# Changing a minibinder against adenylate kinase

Target, adenylate kinase from Bacilli: MDYIFLSGIHGVGKSTLANKINNEFQIFQISVSDLIRQTGKKIGEKQKNTSDITNNQLLWKNELNNLPVGNKLLILDGHFSLLDKTRKIVPLSFSTFDGTNMKKIILKKENPKIIQERLSSRDGVFYSVEELTNFQQAEEERANLYSKISSIPIFTYDSDAYFYDLIKFIQE

Starting binder, 63 residues: MTQEERDLIRLREAYIEGMDRKGTYTDEQMDEVIEEILSRVPDFSDELKNAIVEFVELVVRWR

The binder's first helix lies along the target from Arg37 to Asn56, while its third reaches a largely hydrophobic patch around target Val32, Ile36, Leu92 and Phe97. Every verdict on binding, like every structure here, comes from computation rather than measurement. Each mutant is built on and compared with the template, the best design so far.

## Mutant 1

What happens on changing arginine 12 to tryptophan? The arginine touches target Ile43 and hydrogen-bonds to the Lys41 backbone.

Prediction: The mutant is predicted to bind far worse, with no reliable placement. A rigid ring probably cannot replace arginine's flexible, hydrogen-bonding arm.

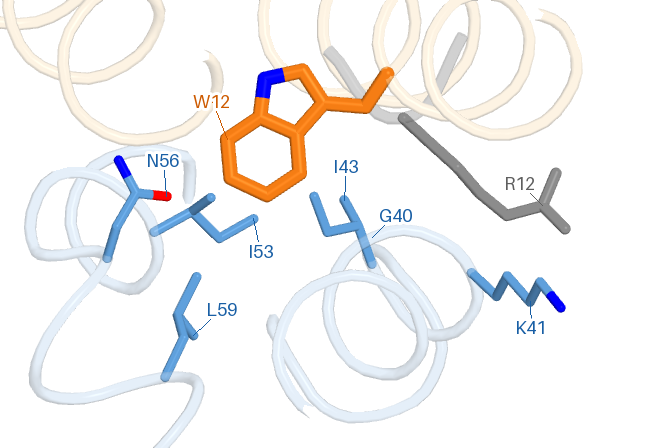
Arginine 12 (gray) to tryptophan (orange), overlaid on the template's pose near target Lys41 and Ile43 (blue). Here and below, any dashes link polar atoms that lie close in one sampled model; the text goes by what most predictions agree on, which may be fewer bonds.

## Mutant 2

What about arginine 12 to glutamate, phenylalanine 55 to leucine and tryptophan 62 to methionine? On the target, these touch Lys41 and Ile43; Ile36 and Gly40; and the hydrophobic patch, respectively.

Prediction: Far worse binding is expected, and the pose is uncertain. Reversing a charge or removing two aromatic side chains could be responsible.

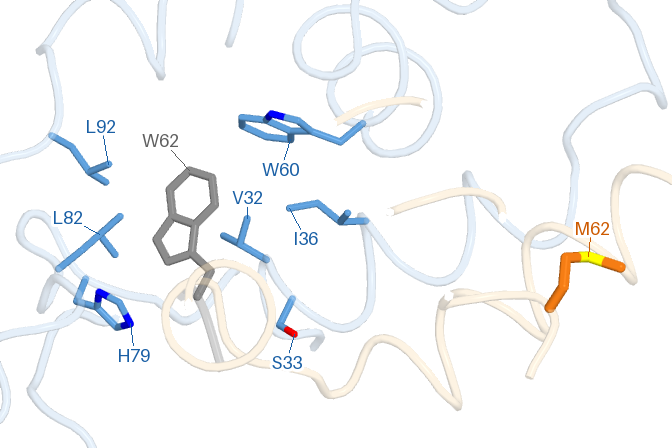
Tryptophan 62 to methionine, overlaid on the template's pose near target Val32, Ile36 and Leu92.

## Mutant 3

Binder Arg61 rests against target Leu82. What follows from changing arginine 61 to methionine?

Prediction: This mutant is predicted to bind better and becomes the template. Met61 touches both Leu82 and Leu92 of the target, and its backbone hydrogen-bonds to His79. An uncharged, greasy chain likely suits those leucines.

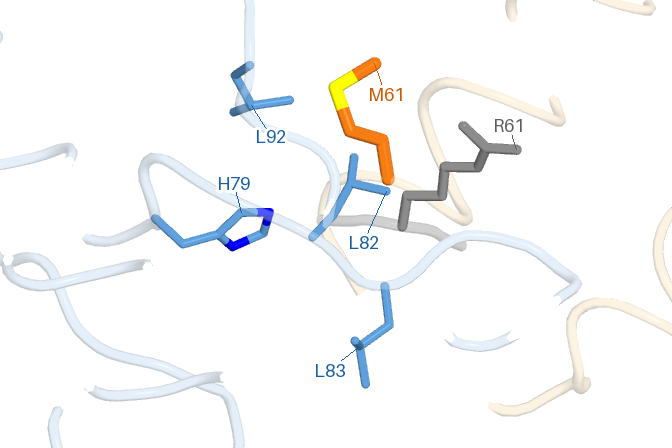
Arginine 61 to methionine beside target His79, Leu82 and Leu92.

## Mutant 4

How do isoleucine 16 to methionine, methionine 19 to phenylalanine, glutamine 29 to aspartate and phenylalanine 55 to tyrosine fare together? Ile16 grazes target Gly40 and Lys41, Met19 touches those and Arg37, Gln29 has no steady partner, and Phe55 meets target Ile36, Gly40 and Asn56.

Prediction: Modelled binding is far better, and all four changes enter the template. Tyr55 keeps its packing and adds a hydrogen bond to the target's Ile36 backbone. Met16 settles against target Gly40 and Lys41, and Phe19 against target Ser33 and Arg37. The extra bond and closer fit may both help, but no change is isolated.

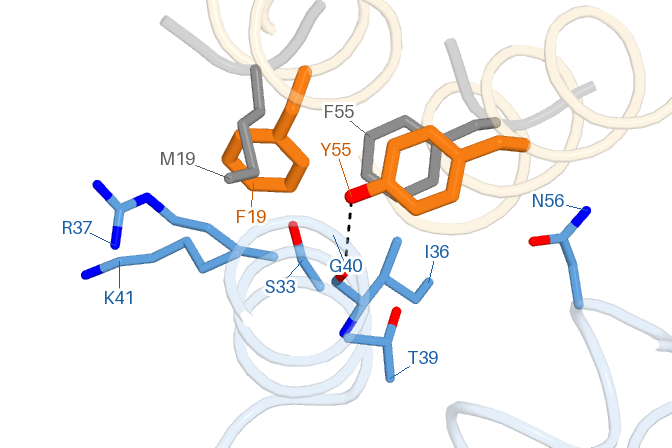
Phenylalanine 55 to tyrosine and methionine 19 to phenylalanine near target Ser33, Ile36 and Arg37.

## Mutant 5

What comes of leucine 8 to methionine, tyrosine 55 to glutamate and arginine 63 to phenylalanine? Leu8 nestles among target residues from Gly44 to Ile53, Tyr55 lies on target Ile36, and Arg63 hydrogen-bonds to the target's Leu83 backbone.

Prediction: The combination is predicted to bind far worse. No dependable pose emerges, though putting a charge beside target Ile36 is a plausible cost.

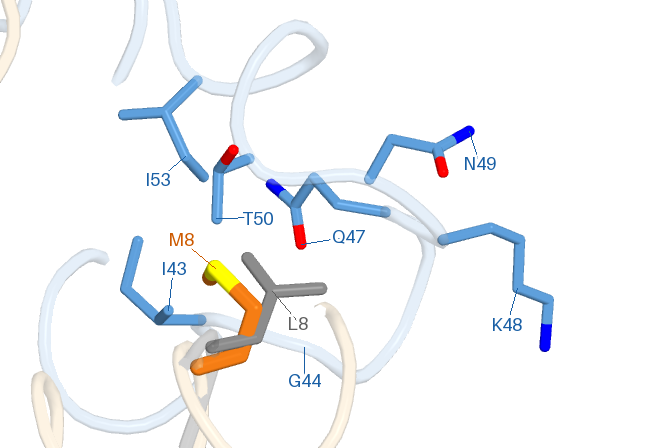
Leucine 8 to methionine, overlaid on the template's pose near target Gly44, Asn49 and Ile53.

## Mutant 6

What about leucine 8 to asparagine, arginine 12 to phenylalanine, aspartate 29 to glutamate and arginine 63 to alanine? Leu8 and Arg12 contact the target around Ile43 and Gly44, Asp29 has no steady partner, and Arg63 bonds to target Leu83.

Prediction: Computed binding is far worse, with no trustworthy structure. Lost packing at position 8 or lost arginine hydrogen bonds might contribute.

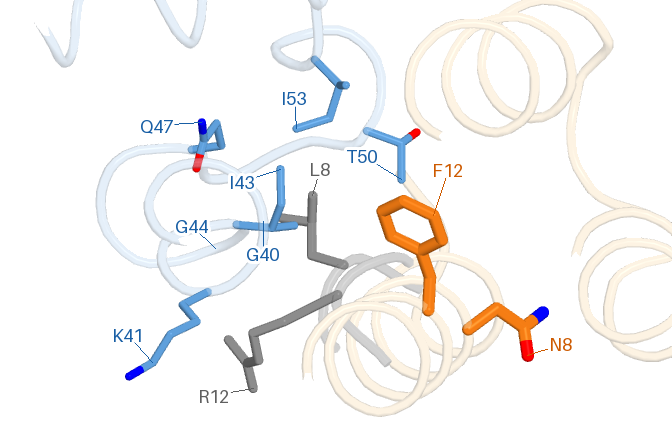
Leucine 8 to asparagine and arginine 12 to phenylalanine, overlaid on the template's pose near target Ile43 and Thr50.

## Mutant 7

How does the binder respond to arginine 12 to valine, phenylalanine 19 to methionine, tyrosine 25 to lysine and leucine 58 to asparagine? Their respective target partners include Ile43; Arg37; His10 and Tyr127; and Ile36 and Trp60.

Prediction: It is predicted to bind far worse and cannot be placed reliably. Packing may suffer at several sites at once.

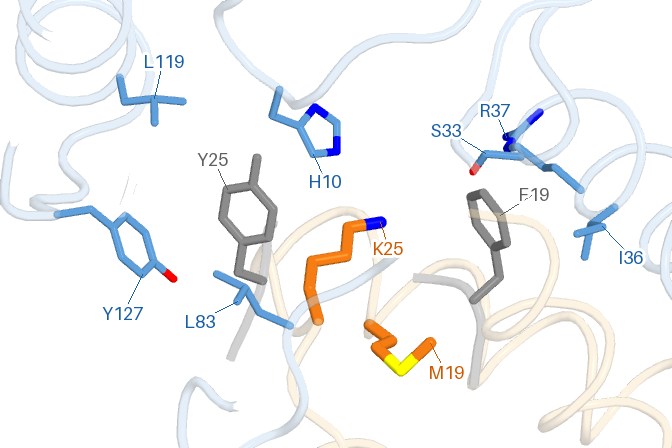
Tyrosine 25 to lysine and phenylalanine 19 to methionine, overlaid on the template's pose near target His10, Arg37 and Tyr127.

## Mutant 8

Binder Glu54 only brushes target Asn56. What does changing glutamate 54 to serine do?

Prediction: Expected binding is about the same, so the template stays. Ser54 hydrogen-bonds to target Asn56, perhaps merely replacing a bond to water.

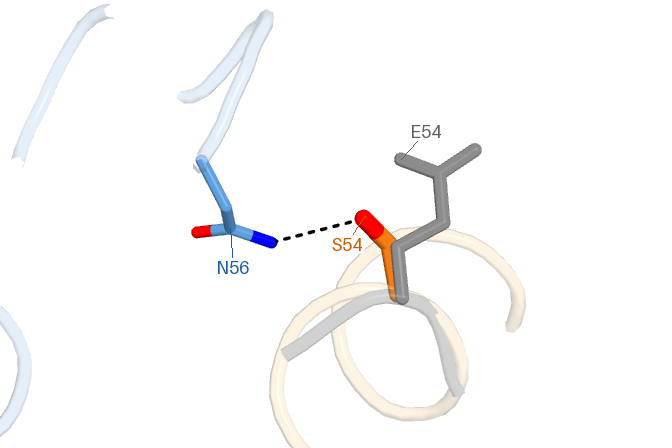
Glutamate 54 to serine beside target Asn56.

## Mutant 9

What follows from tyrosine 15 to lysine, threonine 24 to serine and alanine 51 to asparagine? Tyr15 covers target Gly40 and Ile43 and, like the binder's Ala51 backbone, hydrogen-bonds to target Asn56. Thr24 touches target His10.

Prediction: Far worse binding is predicted, without a credible pose. Losing the ring or crowding position 51 could explain it.

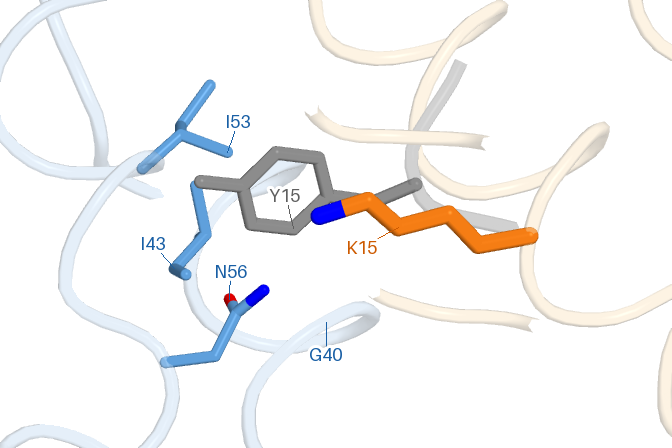
Tyrosine 15 to lysine near target Gly40, Ile43 and Asn56.

## Mutant 10

What happens with glutamate 4 to asparagine? Glu4 touches target Asn49 and hydrogen-bonds to both the backbone and side chain of Thr50.

Prediction: The mutant is predicted to bind worse. Asn4 hydrogen-bonds to target Asn49 and Thr50 but loses the backbone bond, which probably suits a longer, charged side chain.

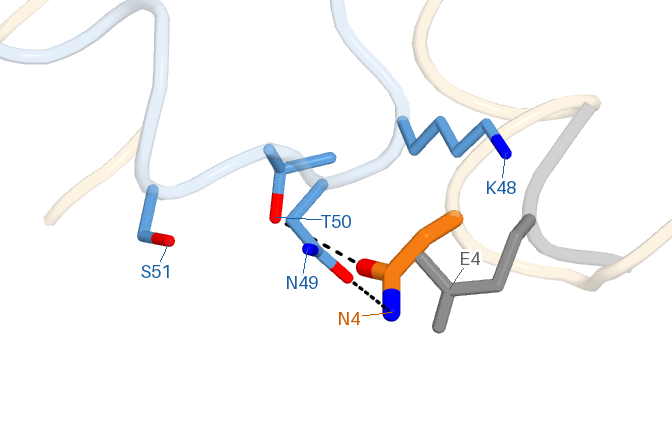
Glutamate 4 to asparagine beside target Asn49 and Thr50.

## Mutant 11

How do tyrosine 15 to leucine, leucine 58 to lysine and arginine 63 to glutamate fare? Tyr15 bonds to target Asn56, Leu58 touches target Ile36, Asn56 and Trp60, and Arg63 bonds to target Leu83.

Prediction: Modelled binding is far worse. Leu15 only grazes target Gly40 and Ile43, and Lys58 moves to target Leu59. Glu63 gains hydrogen bonds and a salt bridge to target Arg37, apparently too little to offset the lost packing.

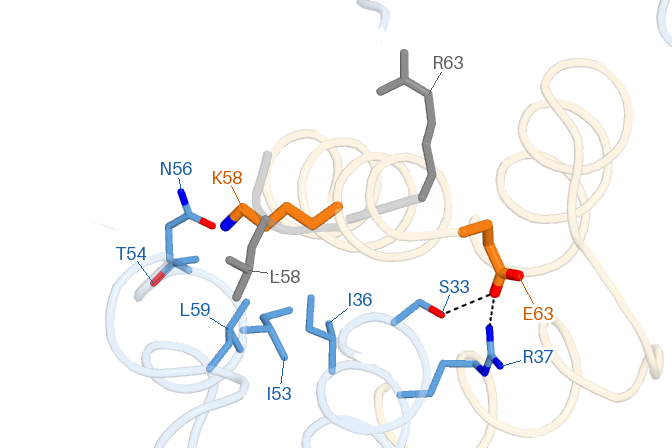
Leucine 58 to lysine and arginine 63 to glutamate near target Ser33, Arg37 and Leu59.

## Mutant 12

What about leucine 11 to alanine, tyrosine 55 to phenylalanine and tryptophan 62 to alanine? Leu11 touches target Ile43 and Ile53, Tyr55 bonds to target Ile36, and Trp62 covers the hydrophobic patch.

Prediction: This design is predicted to bind far worse. Ala11 hardly reaches the isoleucines, Phe55 lacks the hydrogen bond, and Ala62 touches only target Ser33. Uncovering the patch is likely a major cost, though it is not tested alone.

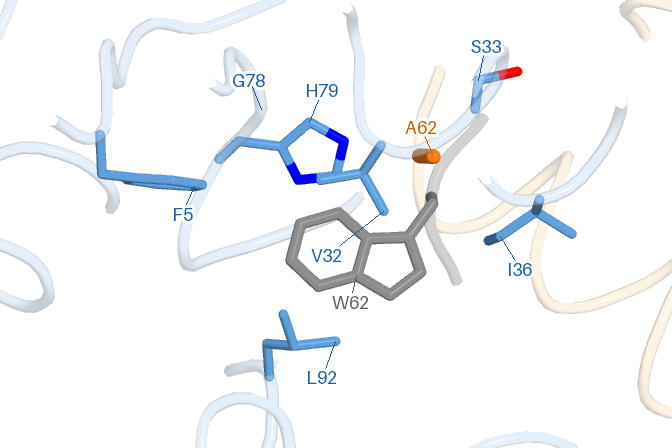
Tryptophan 62 to alanine near target Phe5, Val32, Ile36 and Leu92.

## Mutant 13

What results from glutamate 4 to glutamine, arginine 12 to tryptophan and leucine 58 to lysine? Their target partners include Thr50, Ile43 and Ile36, respectively.

Prediction: Binding is expected to be far worse, and placement is unreliable. Trp12 alone has that effect in mutant 1, so it may suffice here.

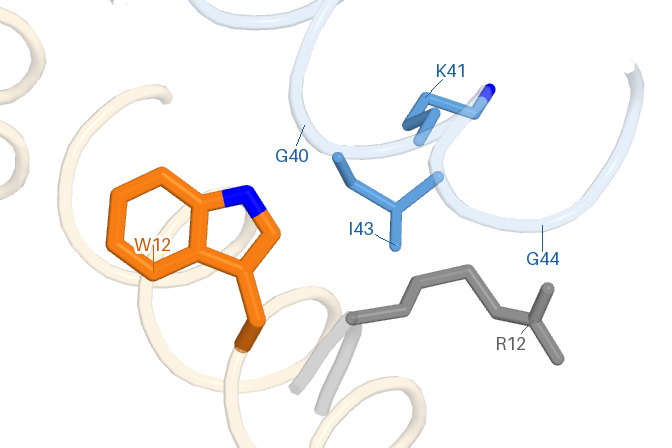
Arginine 12 to tryptophan, overlaid on the template's pose near target Lys41 and Ile43.

## Mutant 14

What of leucine 11 to valine, methionine 16 to glutamate, leucine 48 to glutamate and arginine 63 to lysine? In order, these contact target Ile43 and Ile53; Gly40 and Lys41; Thr50; and Leu83.

Prediction: The mutant is predicted to bind far worse, with no convincing pose. Two new charges at packing positions may be costly to bury.

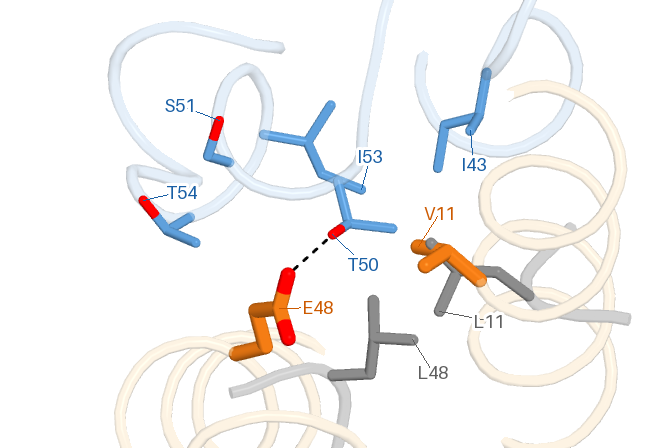
Leucine 11 to valine and leucine 48 to glutamate near target Ile43, Thr50 and Ile53.

## Mutant 15

How do leucine 8 to glutamine, tyrosine 15 to isoleucine, lysine 22 to leucine and leucine 58 to tyrosine combine? Leu8 sits against the target's Gly44 loop, Tyr15 and Leu58 both touch target Asn56, and Lys22 skims target Ser33.

Prediction: Computed binding is far worse. The binder shifts, and its Glu4 loses target Asn49 and Thr50. Gln8 touches target Ile43, Gly44 and Asn49, Ile15 retains only target Gly40, Tyr58 meets target Ile36 and Asn56, and Leu22 has no steady partner. The first helix seems to lose its grip.

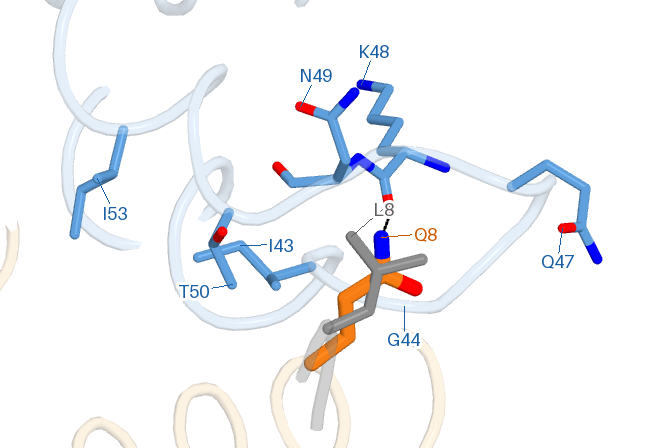
Leucine 8 to glutamine near target Ile43, Gly44 and Asn49.

## Mutant 16

What happens with leucine 8 to glutamine, threonine 26 to tryptophan and arginine 63 to tryptophan? These contact the target's Gly44 loop, Lys85 and Leu83, respectively.

Prediction: Far worse binding is predicted, and the pose is unresolved. Gln8, shared with mutant 15, is a suspect, as are the bulky tryptophans.

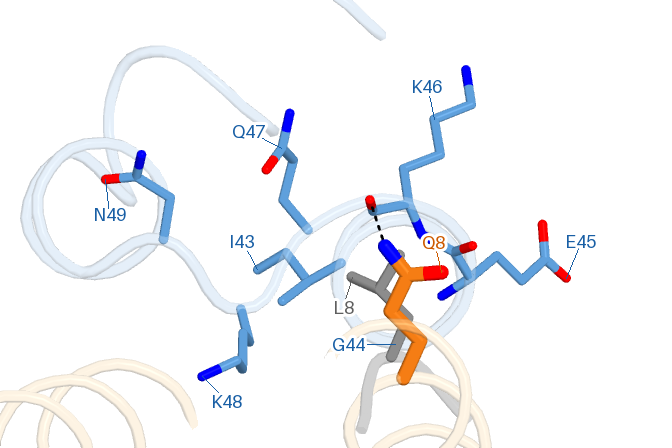
Leucine 8 to glutamine near target Gly44, Gln47 and Asn49.

## Mutant 17

What comes of lysine 22 to leucine, tyrosine 25 to histidine and threonine 26 to glutamate? Lys22 skims target Ser33, Tyr25 bonds to the target's His10 backbone and touches its Leu83, Tyr127 and Phe135, and Thr26 meets target Lys85.

Prediction: The mutant is predicted to bind better and becomes the template. Leu22 and His25 make no lasting target contact, and Glu26 only brushes target Tyr127. Binder Trp62 gains target Ser33, while binder Leu58 loses target Trp60. These contacts do not explain the gain.

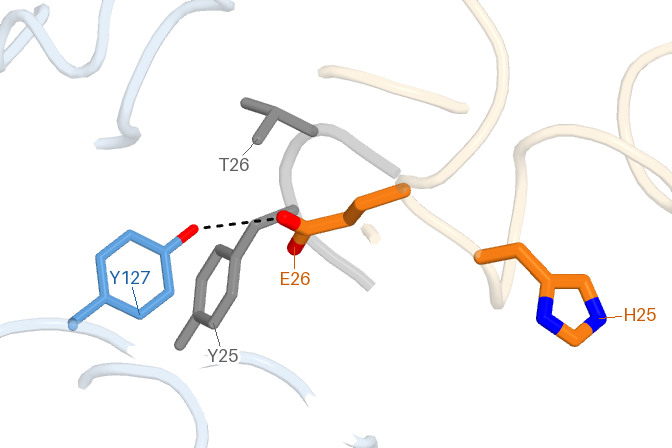
Tyrosine 25 to histidine and threonine 26 to glutamate near target Tyr127, with the old binder overlaid on the new pose.

## What does this target want from a binder?

The best design is mutant 17, which also carries the changes of mutants 3 and 4 and is predicted to bind far better than the start.

Its sequence: MTQEERDLIRLREAYMEGFDRLGTHEDEDMDEVIEEILSRVPDFSDELKNAIVEYVELVVMWR

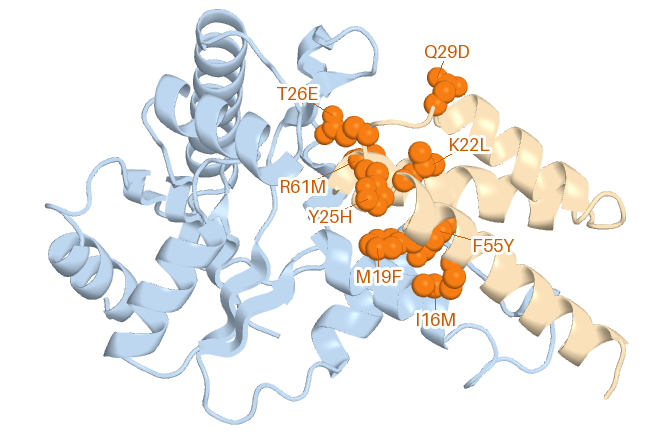
The final complex, with the target pale blue, the binder pale orange and changed side chains as orange spheres.

On the binder's first helix, the predictions favor Glu4 for hydrogen bonds to target Thr50, and leucines at 8 and 11 against target Ile53 and the nearby loop. They also favor Arg12 for reaching the target backbone, and Tyr15 for packing while bonding to target Asn56.

On the third helix, they favor large hydrophobic side chains: Trp62 on the patch, Met61 beside target Leu82 and Leu92, and Leu58 nearby. Tyr55, which bonds to the target's Ile36 backbone, is favored in a group that includes Met16 and Phe19. Of all these preferences, only those at 4, 12 and 61 rest on single changes.

The predictions argue against tryptophan at 12 and asparagine at 4. Less directly, they argue against shrinking the aromatic residues at 15, 55 and 62, or putting polar or charged side chains where leucines pack.